# Designing a Minibinder Against Immunity Protein 22

The target is immunity protein 22 from Pseudomonas, and the binder is a minibinder of 86 residues.

Target sequence: MAEREVFDFASFRVDNAHHPVSGLDYIHAVHHTQRLPADFALWMATLYWPEFMRVDDWVFVKENFDDAYYHSLLESDNSPARNQCWMNLLEVAGLFENLSVPEATVVANALAGSWNAKLTSEFGASFAQSRAFVDDEGCEVFVMIGFSD

Starting binder sequence: MKVEEFLEIVERRVAETESRRAKRLIRRSRFRFDFLSGGRELSDANFKVFIDLMARDLERLERDGDDDDYDFFFSFKQEVIDAFDR

Folding the sequences together gives this model.
Amino acid sequence: MAEREVFDFASFRVDNAHHPVSGLDYIHAVHHTQRLPADFALWMATLYWPEFMRVDDWVFVKENFDDAYYHSLLESDNSPARNQCWMNLLEVAGLFENLSVPEATVVANALAGSWNAKLTSEFGASFAQSRAFVDDEGCEVFVMIGFSD
Amino acid sequence: MKVEEFLEIVERRVAETESRRAKRLIRRSRFRFDFLSGGRELSDANFKVFIDLMARDLERLERDGDDDDYDFFFSFKQEVIDAFDR
Repeated sequence: MAEREVFDFASFRVDNAHHPVSGLDYIHAVHHTQRLPADFALWMATLYWPEFMRVDDWVFVKENFDDAYYHSLLESDNSPARNQCWMNLLEVAGLFENLSVPEATVVANALAGSWNAKLTSEFGASFAQSRAFVDDEGCEVFVMIGFSD
Repeated sequence: MKVEEFLEIVERRVAETESRRAKRLIRRSRFRFDFLSGGRELSDANFKVFIDLMARDLERLERDGDDDDYDFFFSFKQEVIDAFDR
């Protein structure tokens, strides 16, 4: 592990100081090096632009929705708004291990912005909102839909 | 299972390891517990969900070959289960 280089965009630009490089050049360079499958690219797009579904007065990421679990949560002491937040909660470190908190926050803010654009387009600005947040311990970064109760 | 009982286990287990990954997983479990419990008590149904999430973390540790963190987190999960069953 000591010999593995970090191949981030900033380093890529430094290595190509005399030739302007774009984000597309970087994506190509990463793919060339890592041999990522095509469906990885498609799932990354889906991560930023997921299918949402409305259930009652609430919205959920369709990929993760479990109808039986939703109804079992309705029997809990939690508010329905809190259940919406929980069932849609994305733990950034669960997908991208080894990101620092600042790195994860940048990713989470980008995700929340994309989710907000789609939620607003589909349901209107006042129906549901996404945001990124860091837990009380300052260790984990999340993307949520709605607000905690 | 009440939040206070769970947090006592969390504080002790975080202190018992020097592994950054193990500490991270325990803190992630704390967040999940706090959320599912509403800051009070974890219901039987939500306890099952909570334990399933810990099992997923163990599967990842096993796939990564991280045996020391696996054994530690497995022990933590078992302690939580034992406390809930009391």

Every structure and every binding outcome described here is computed, and none has been measured.

## L53S and R56K

Both mutations lie in the binder's helix 3. In the starting design, Leu53 packs against the target's Trp86, while Arg56 has no lasting contact. Carrying L53S and R56K, the binder is predicted to form a stronger interaction with the target than the starting design does. Ser53 still rests on Trp86, and Lys56 lightly grazes Tyr69. Nearby, the binder's Ser43 and Asn46 gain hydrogen bonds to Asp77, which may outweigh the loss of Val49's contact with Tyr69. This candidate becomes the current lead, so both mutations are carried forward.

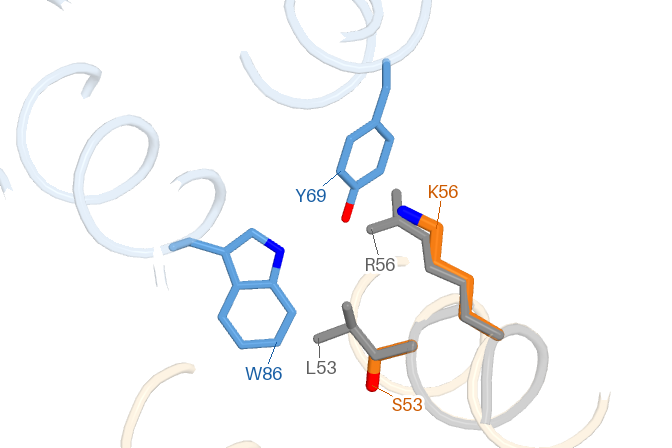
L53S and R56K near the target's Tyr69 and Trp86, with old side chains in gray, new ones in orange and target residues in blue. The close-ups each come from a single predicted structure, whose polar contacts are dashed; only those that persist from model to model count as bonds in the text.

## R21E and N46D

Arg21, in the binder's helix 2, forms a salt bridge with the target's Glu97. Asn46, in helix 3, hydrogen-bonds to the backbone of Asp77 and to Asn78. For this binder, R21E and N46D together are predicted to hinder binding severely. The model gives no trustworthy placement for the new side chains, so their contacts cannot be read. A plausible reason is charge: each mutation puts an acid where the lead's residue sits beside a target acid. The pair is not separated, and the lead stays unchanged.

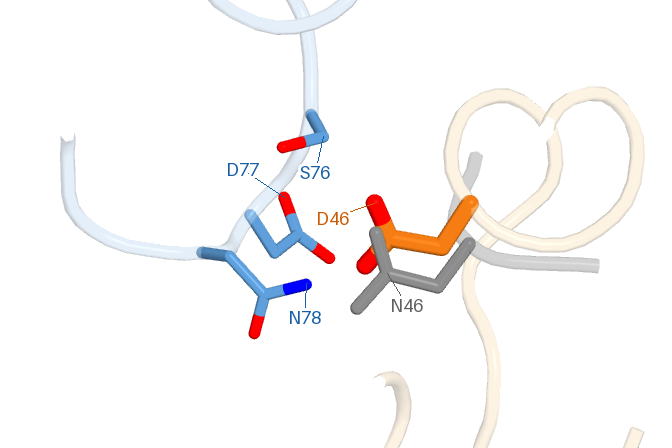
N46D near the target's Ser76, Asp77 and Asn78.

## F35I and L36M

These neighbors in the binder's helix 2 both meet Trp86. Phe35 also packs on Arg82 and Cys85, and its backbone hydrogen-bonds to Arg82. What the F35I and L36M variant does to binding, relative to the current lead, is reduce it, according to the prediction. The interface is not modelled reliably enough to show new contacts. Isoleucine and methionine are both still hydrophobic, so the loss of Phe35's aromatic ring against Trp86 may matter, though L36M could contribute. The lead is retained.

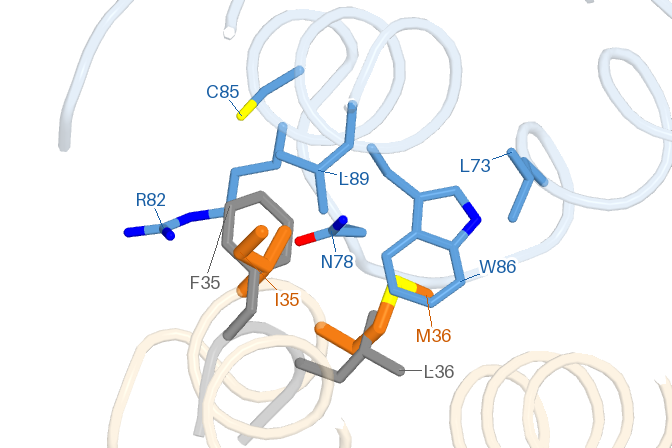
F35I and L36M near the target's Arg82, Cys85 and Trp86.

## R27Y and F35A

Arg27, in helix 2, only brushes the target's Glu140 in the current lead. Phe35 is again the residue packed on Arg82, Cys85 and Trp86. Carrying R27Y and F35A, the binder is predicted to form a far weaker interaction with the target than the lead does. No dependable pose emerges for either new residue. Alanine is much too small to replace phenylalanine's contact surface, which probably accounts for part of the loss, although R27Y is not tested separately. Neither mutation is kept.

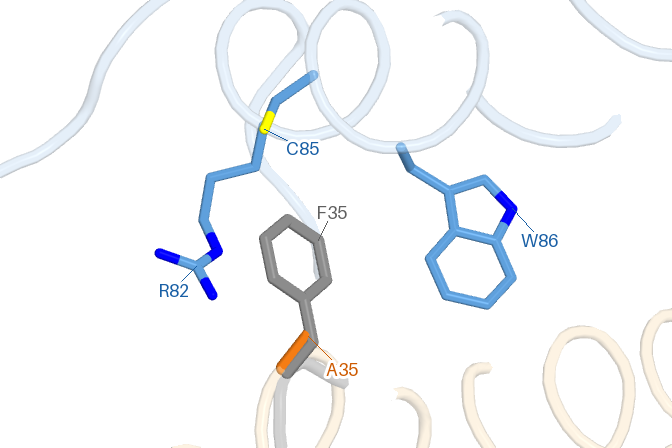
F35A laid onto the earlier design's pose, near the target's Arg82, Cys85 and Trp86.

## R24F and F31I

Arg24, in helix 2, packs on the target's Ala93 and Glu140, forms a salt bridge with Glu140 and hydrogen-bonds to the backbone of Glu97. Phe31, farther along the helix, packs on Leu89, Phe133 and Phe142. For this binder, R24F and F31I are predicted to hinder binding strongly. The new arrangement is too uncertain to interpret contact by contact. Phenylalanine at position 24 cannot pair with the acidic Glu140, a likely cost, but the share due to F31I is unknown. The lead does not change.

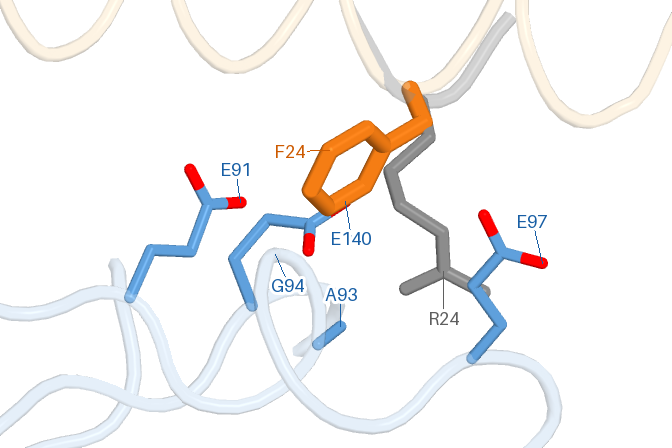
R24F near the target's Ala93, Glu97 and Glu140.

## R32K and A55D

Arg32, in helix 2, packs on Trp86 in the current lead, whereas Ala55, in helix 3, makes no steady contact. What the R32K and A55D variant does to binding, relative to the lead, is improve it, by prediction. Lys32 keeps its place on Trp86 and adds a salt bridge with the target's Glu91; Asp55 still touches nothing steadily. The new charge pairing may help, but Arg24 loses its salt bridge with Glu140 and Arg60 its hydrogen bond to the backbone of Gly94, so the contacts give a mixed account. Both mutations enter the new lead, alongside L53S and R56K.

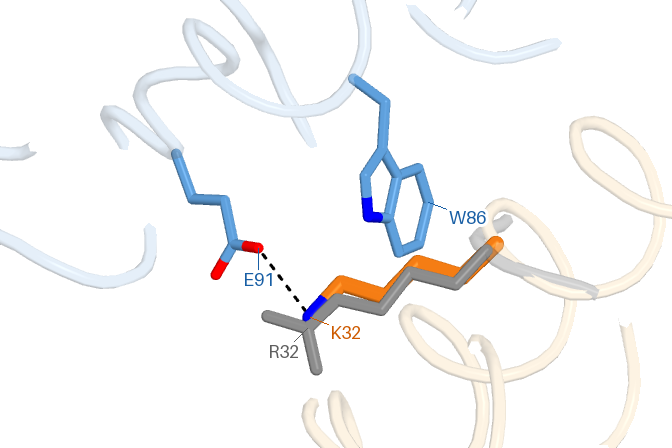
R32K near the target's Trp86 and Glu91.

## R24G and R28Y

In the updated lead, Arg24 packs on Glu97 and hydrogen-bonds to its backbone. Arg28, one helical turn along, packs on Glu91 and Glu140 and forms a salt bridge with Glu91. Carrying R24G and R28Y, the binder is predicted to form an interaction with the target that about matches the lead's. Gly24 makes only slight contact with Glu91 and Glu140, while Tyr28 packs on Glu91 and Phe142. The aromatic contact with Phe142 may offset the lost arginine contacts. With no predicted gain, the lead stands.

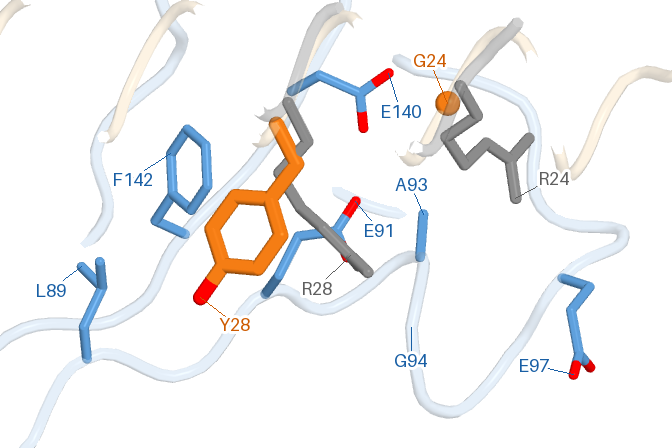
R24G and R28Y near the target's Glu91, Glu97, Glu140 and Phe142.

## F31N and L36T

Phe31 packs on the target's Phe133, Asp135 and Phe142, and Leu36 packs on Trp86. Both belong to the binder's helix 2. For this binder, F31N and L36T are predicted to hinder binding greatly. The computed interface is not settled enough to assign contacts to Asn31 or Thr36. Both replacements are smaller and more polar, a poor match for the target's aromatic residues, which likely explains the direction of the result. How the loss divides between them remains open, and the lead is unaltered.

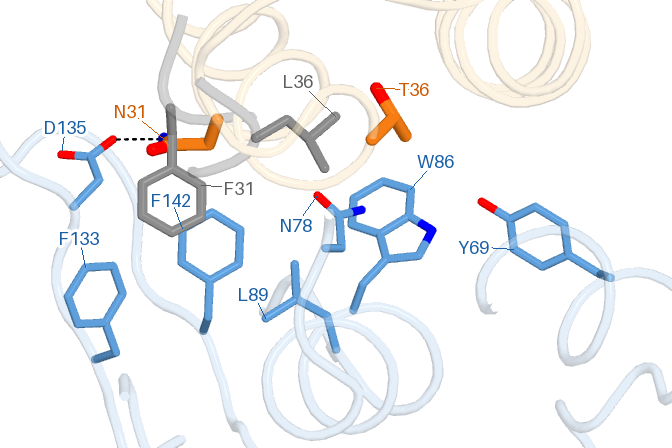
F31N and L36T near the target's Trp86, Phe133 and Phe142.

## R24Q and R27Q

Arg24 packs on Glu97 and hydrogen-bonds to its backbone, while Arg27 makes slight contact with the target's Glu137 and Cys139. What the R24Q and R27Q variant does to binding, relative to the current lead, is essentially nothing, the prediction suggests. Gln24 now only skims Cys139, and Gln27 lightly touches Asp135, Glu137 and Cys139. Phe31 also loses its packing on Asp135. Contacts are lost without a predicted penalty, and the model offers no clear reason why. Neither glutamine is carried forward.

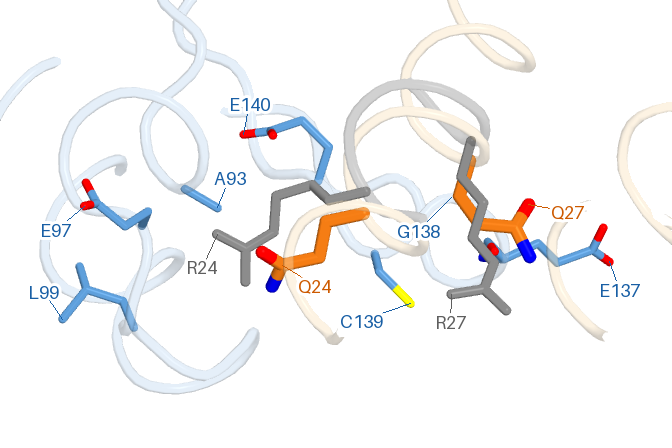
R24Q and R27Q near the target's Glu97, Glu137 and Cys139.

## R24H and F35D

Arg24 begins with the same contacts to Glu97. Phe35 packs on Arg82, Cys85 and Trp86, and its backbone hydrogen-bonds to Arg82. Carrying R24H and F35D, the binder is predicted to form a much weaker interaction with the target than the lead does. The position of the altered interface cannot be trusted in detail. Aspartate is small and charged, so it is poorly suited to Phe35's place against Trp86; that is a reasonable inference, though R24H may also contribute. The lead remains in place.

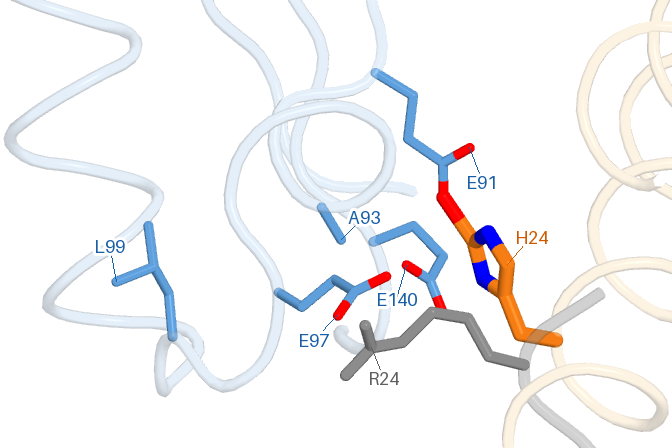
R24H near the target's Glu91, Glu97 and Glu140.

## R28V and D52E

Arg28 packs on Glu91 and Glu140 and forms a salt bridge with Glu91. Asp52, in helix 3, just reaches Tyr69. For this binder, R28V and D52E together are predicted to help binding by a large margin. Val28 packs on Glu91, Glu140 and Phe142, while Glu52 makes the same faint contact with Tyr69. Arg24 now packs on Glu91 and forms a salt bridge with it. Valine may help by offering Phe142 a hydrophobic partner while leaving Glu91's charge to Arg24. Both mutations join the lead, although D52E's own effect is not isolated.

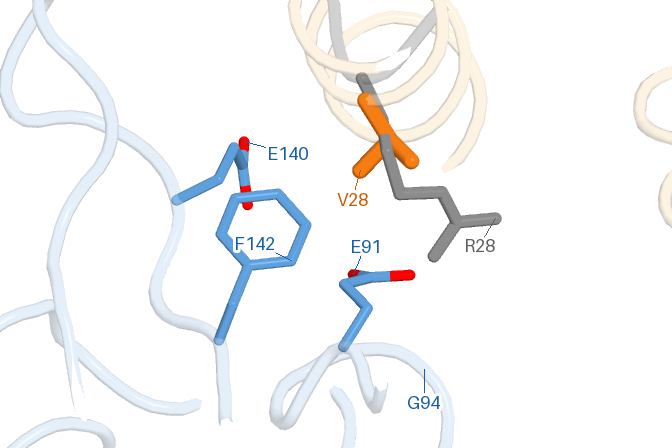
R28V near the target's Glu91, Glu140 and Phe142.

## R24Q and A45G

In this newest lead, Arg24 packs on Glu91, Ala93 and Glu140 and forms salt bridges with Glu91 and Glu97. Ala45, in helix 3, lightly touches Glu75, Ser76 and Asp77. What the R24Q and A45G variant does to binding, relative to the lead, is reduce it, according to the model. Gln24 retains Ala93 and Glu140 but forms no salt bridge, and Gly45 has no steady contact. Asn46 also loses its contacts with Asp77. Removing Arg24's charge is a likely cost, even though Lys32 gains a salt bridge with Glu91. The lead is kept.

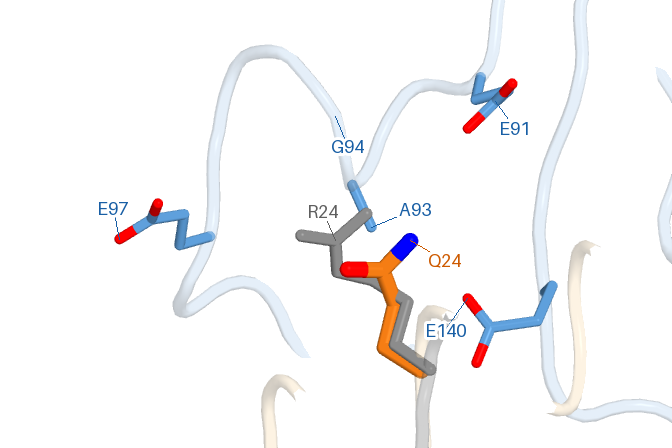
R24Q near the target's Glu91, Ala93, Glu97 and Glu140.

## V28R and F31Y

Val28 packs on Glu91, Glu140 and Phe142; Phe31 packs on Leu89, Phe133 and Phe142. Carrying V28R and F31Y, the binder is predicted to form a far weaker interaction with the target than the current lead does. Arg28 forms a salt bridge with Glu91 but loses Phe142, and Arg24 gives up its own contacts with Glu91. Tyr31 keeps its hydrophobic neighbors and adds Asp135. One plausible reason is that two arginines now compete for Glu91, although F31Y may also carry a cost. Val28 and Phe31 stay.

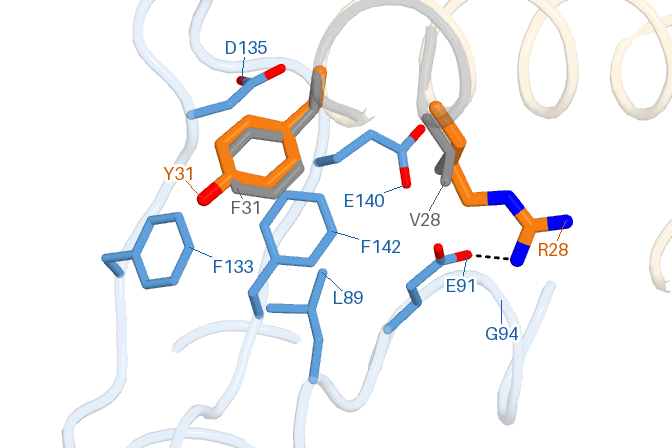
V28R and F31Y near the target's Glu91, Phe133, Asp135 and Phe142.

## R24H and N46D

Arg24 has its salt bridges with Glu91 and Glu97, while Asn46 packs on Asp77 and hydrogen-bonds to that residue's backbone and to Asn78. For this binder, R24H and N46D are predicted to hinder binding. His24 keeps Ala93 and Glu140, with a hydrogen bond to the latter, but loses Glu91 and both salt bridges. Asp46 exchanges its former partners for a salt bridge with Arg82. Histidine is often uncharged, so it probably serves this acidic surface less well than arginine. The pair is not adopted.

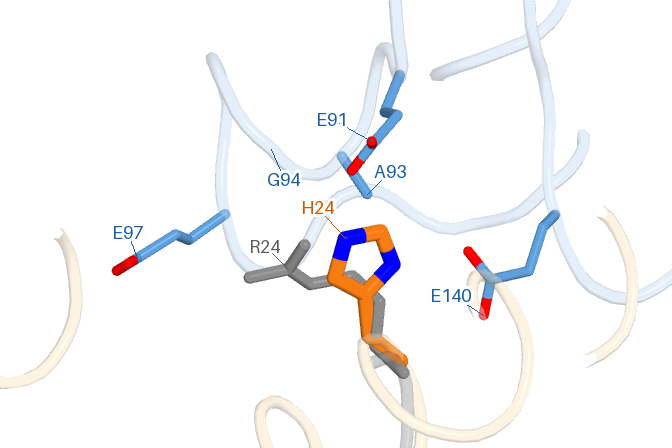
R24H near the target's Glu91, Ala93, Glu97 and Glu140.

## R20L and V49A

Arg20, in helix 2, barely meets the target's Asn98. Val49, in helix 3, packs on Leu73 and Trp86. What the R20L and V49A variant does to binding, relative to the current lead, is reduce it sharply, by prediction. Leu20 has no steady contact, and Ala49 makes only faint ones with Tyr69, Leu73 and Trp86. Asn46 also loses Asp77. The smaller alanine probably fills the space beside Leu73 and Trp86 less well, but R20L is not excluded as a contributor. The lead holds.

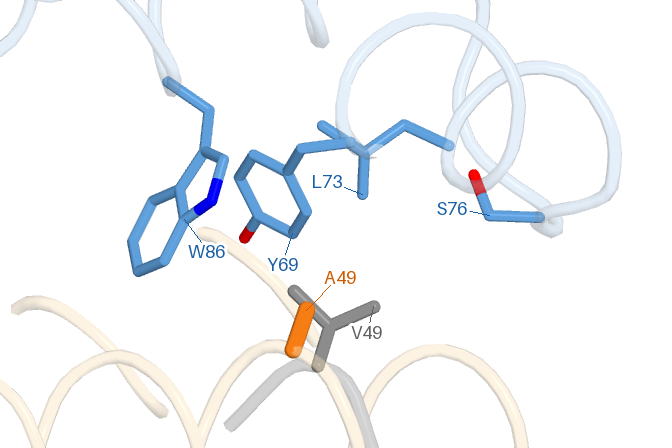
V49A near the target's Tyr69, Leu73 and Trp86.

## R24K and K32A

Arg24 pairs with both Glu91 and Glu97, and Lys32 packs on Trp86. Carrying R24K and K32A, the binder is predicted to form a far weaker interaction with the target than the lead does. Lys24 keeps the salt bridge with Glu91 and the contact with Ala93, but loses Glu97 and Glu140. Ala32 still packs on Trp86, and Val28 no longer reaches Phe142. The reduced reach of position 24 and the lost charge at 32 may both matter; the data cannot divide the effect. Neither mutation is retained.

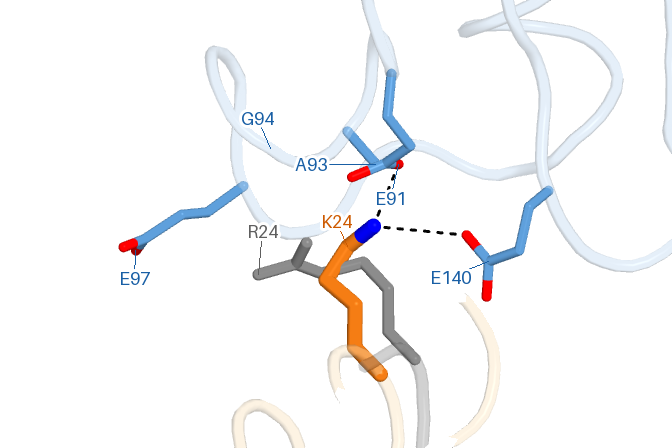
R24K near the target's Glu91, Ala93, Glu97 and Glu140.

## R27K and L36I

Arg27 packs on Cys139 and Glu140 in the current lead, and Leu36 packs on Trp86. For this binder, R27K and L36I are predicted to hinder binding heavily. Lys27 keeps Cys139 but loses Glu140, and Ile36 still packs on Trp86. Val28 loses Phe142, and Asn46 its hydrogen bond to Asn78. Both replacements conserve the broad chemistry, so these modest contact changes do not fully explain such a large drop. The lead is unchanged.

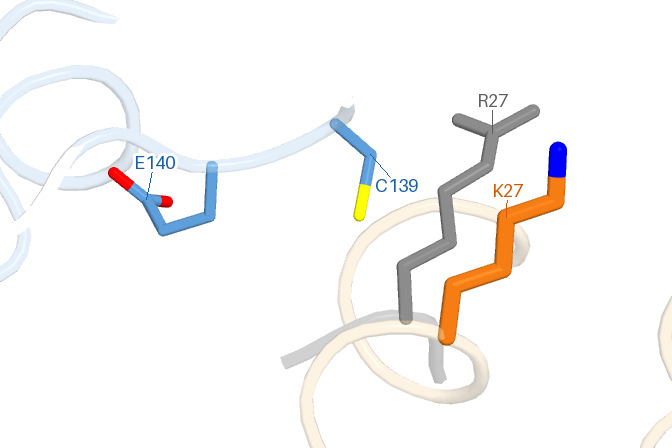
R27K near the target's Cys139 and Glu140.

## R20W and R27Y

Arg20 makes its faint contact with Asn98, and Arg27 packs on Cys139 and Glu140. What the R20W and R27Y variant does to binding, relative to the current lead, is reduce it, the prediction indicates. Trp20 finds no steady partner, and Tyr27 only grazes Glu140. Tyrosine lacks the positive charge that suits Glu140, which may explain some of the loss. Neither mutation is carried forward.

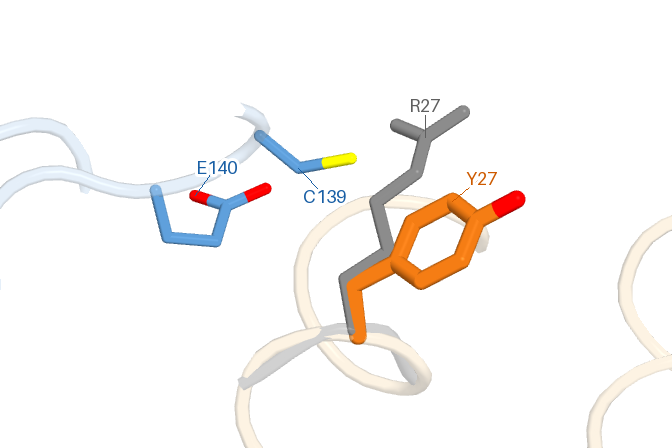
R27Y near the target's Cys139 and Glu140.

## The Final Design

The best design is the lead established by R28V and D52E. It also carries L53S, R56K, R32K and A55D, and is predicted to bind far more strongly than the starting design.

Final binder sequence: MKVEEFLEIVERRVAETESRRAKRLIRVSRFKFDFLSGGRELSDANFKVFIESMDKDLERLERDGDDDDYDFFFSFKQEVIDAFDR

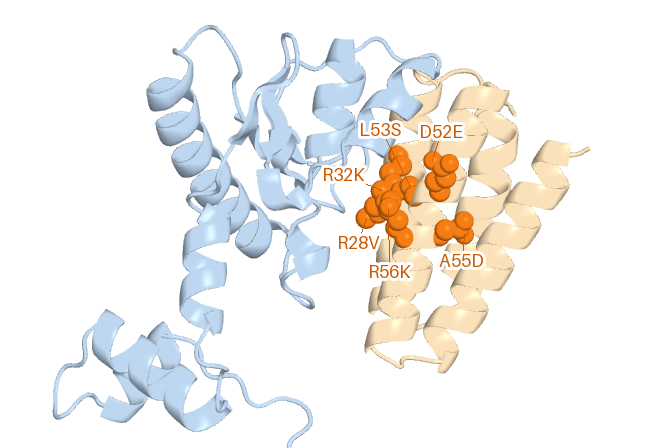
The whole final complex, with the target in pale blue, the binder in pale orange and the side chains that differ from the start as orange spheres.

## What This Target Wants from a Binder

The predictions favor a hydrophobic core centered on the target's Trp86. Phe35 and Leu36 carry much of it, with Val49 alongside. Every replacement tried at these positions belongs to a losing pair, so large hydrophobic side chains are the safer choice, and phenylalanine is the best supported at 35. Phe31 serves a second patch around Leu89, Phe133 and Phe142, where isoleucine, asparagine and tyrosine all appear in losing pairs. Yet Ser53 on Trp86 belongs to a winning pair, so not every position near the core needs a large hydrophobic residue.

Around this core, the target's acidic residues favor positive charge. Arg21 faces Glu97, Arg30 faces Glu137, and Arg24 bridges Glu91 and Glu97 in the final design. Changes to Arg24 are neutral in two pairs before R28V, but every pair that alters it afterward loses, so its value seems to depend on its surroundings. Lysine at 32 suits Trp86 and can reach Glu91. Position 28 is the exception to simple charge matching: valine, beside Phe142, is favored over arginine, though both comparisons include a second mutation.

Asn46 is best left as a neutral polar residue near Asp77 and Asn78, since aspartate there appears only in losing pairs. The predictions also advise against acids facing Glu97, and against small or polar replacements at 31, 35 and 36. Because the mutations are always tested in pairs, these remain preferences for whole combinations, not proven effects of single residues.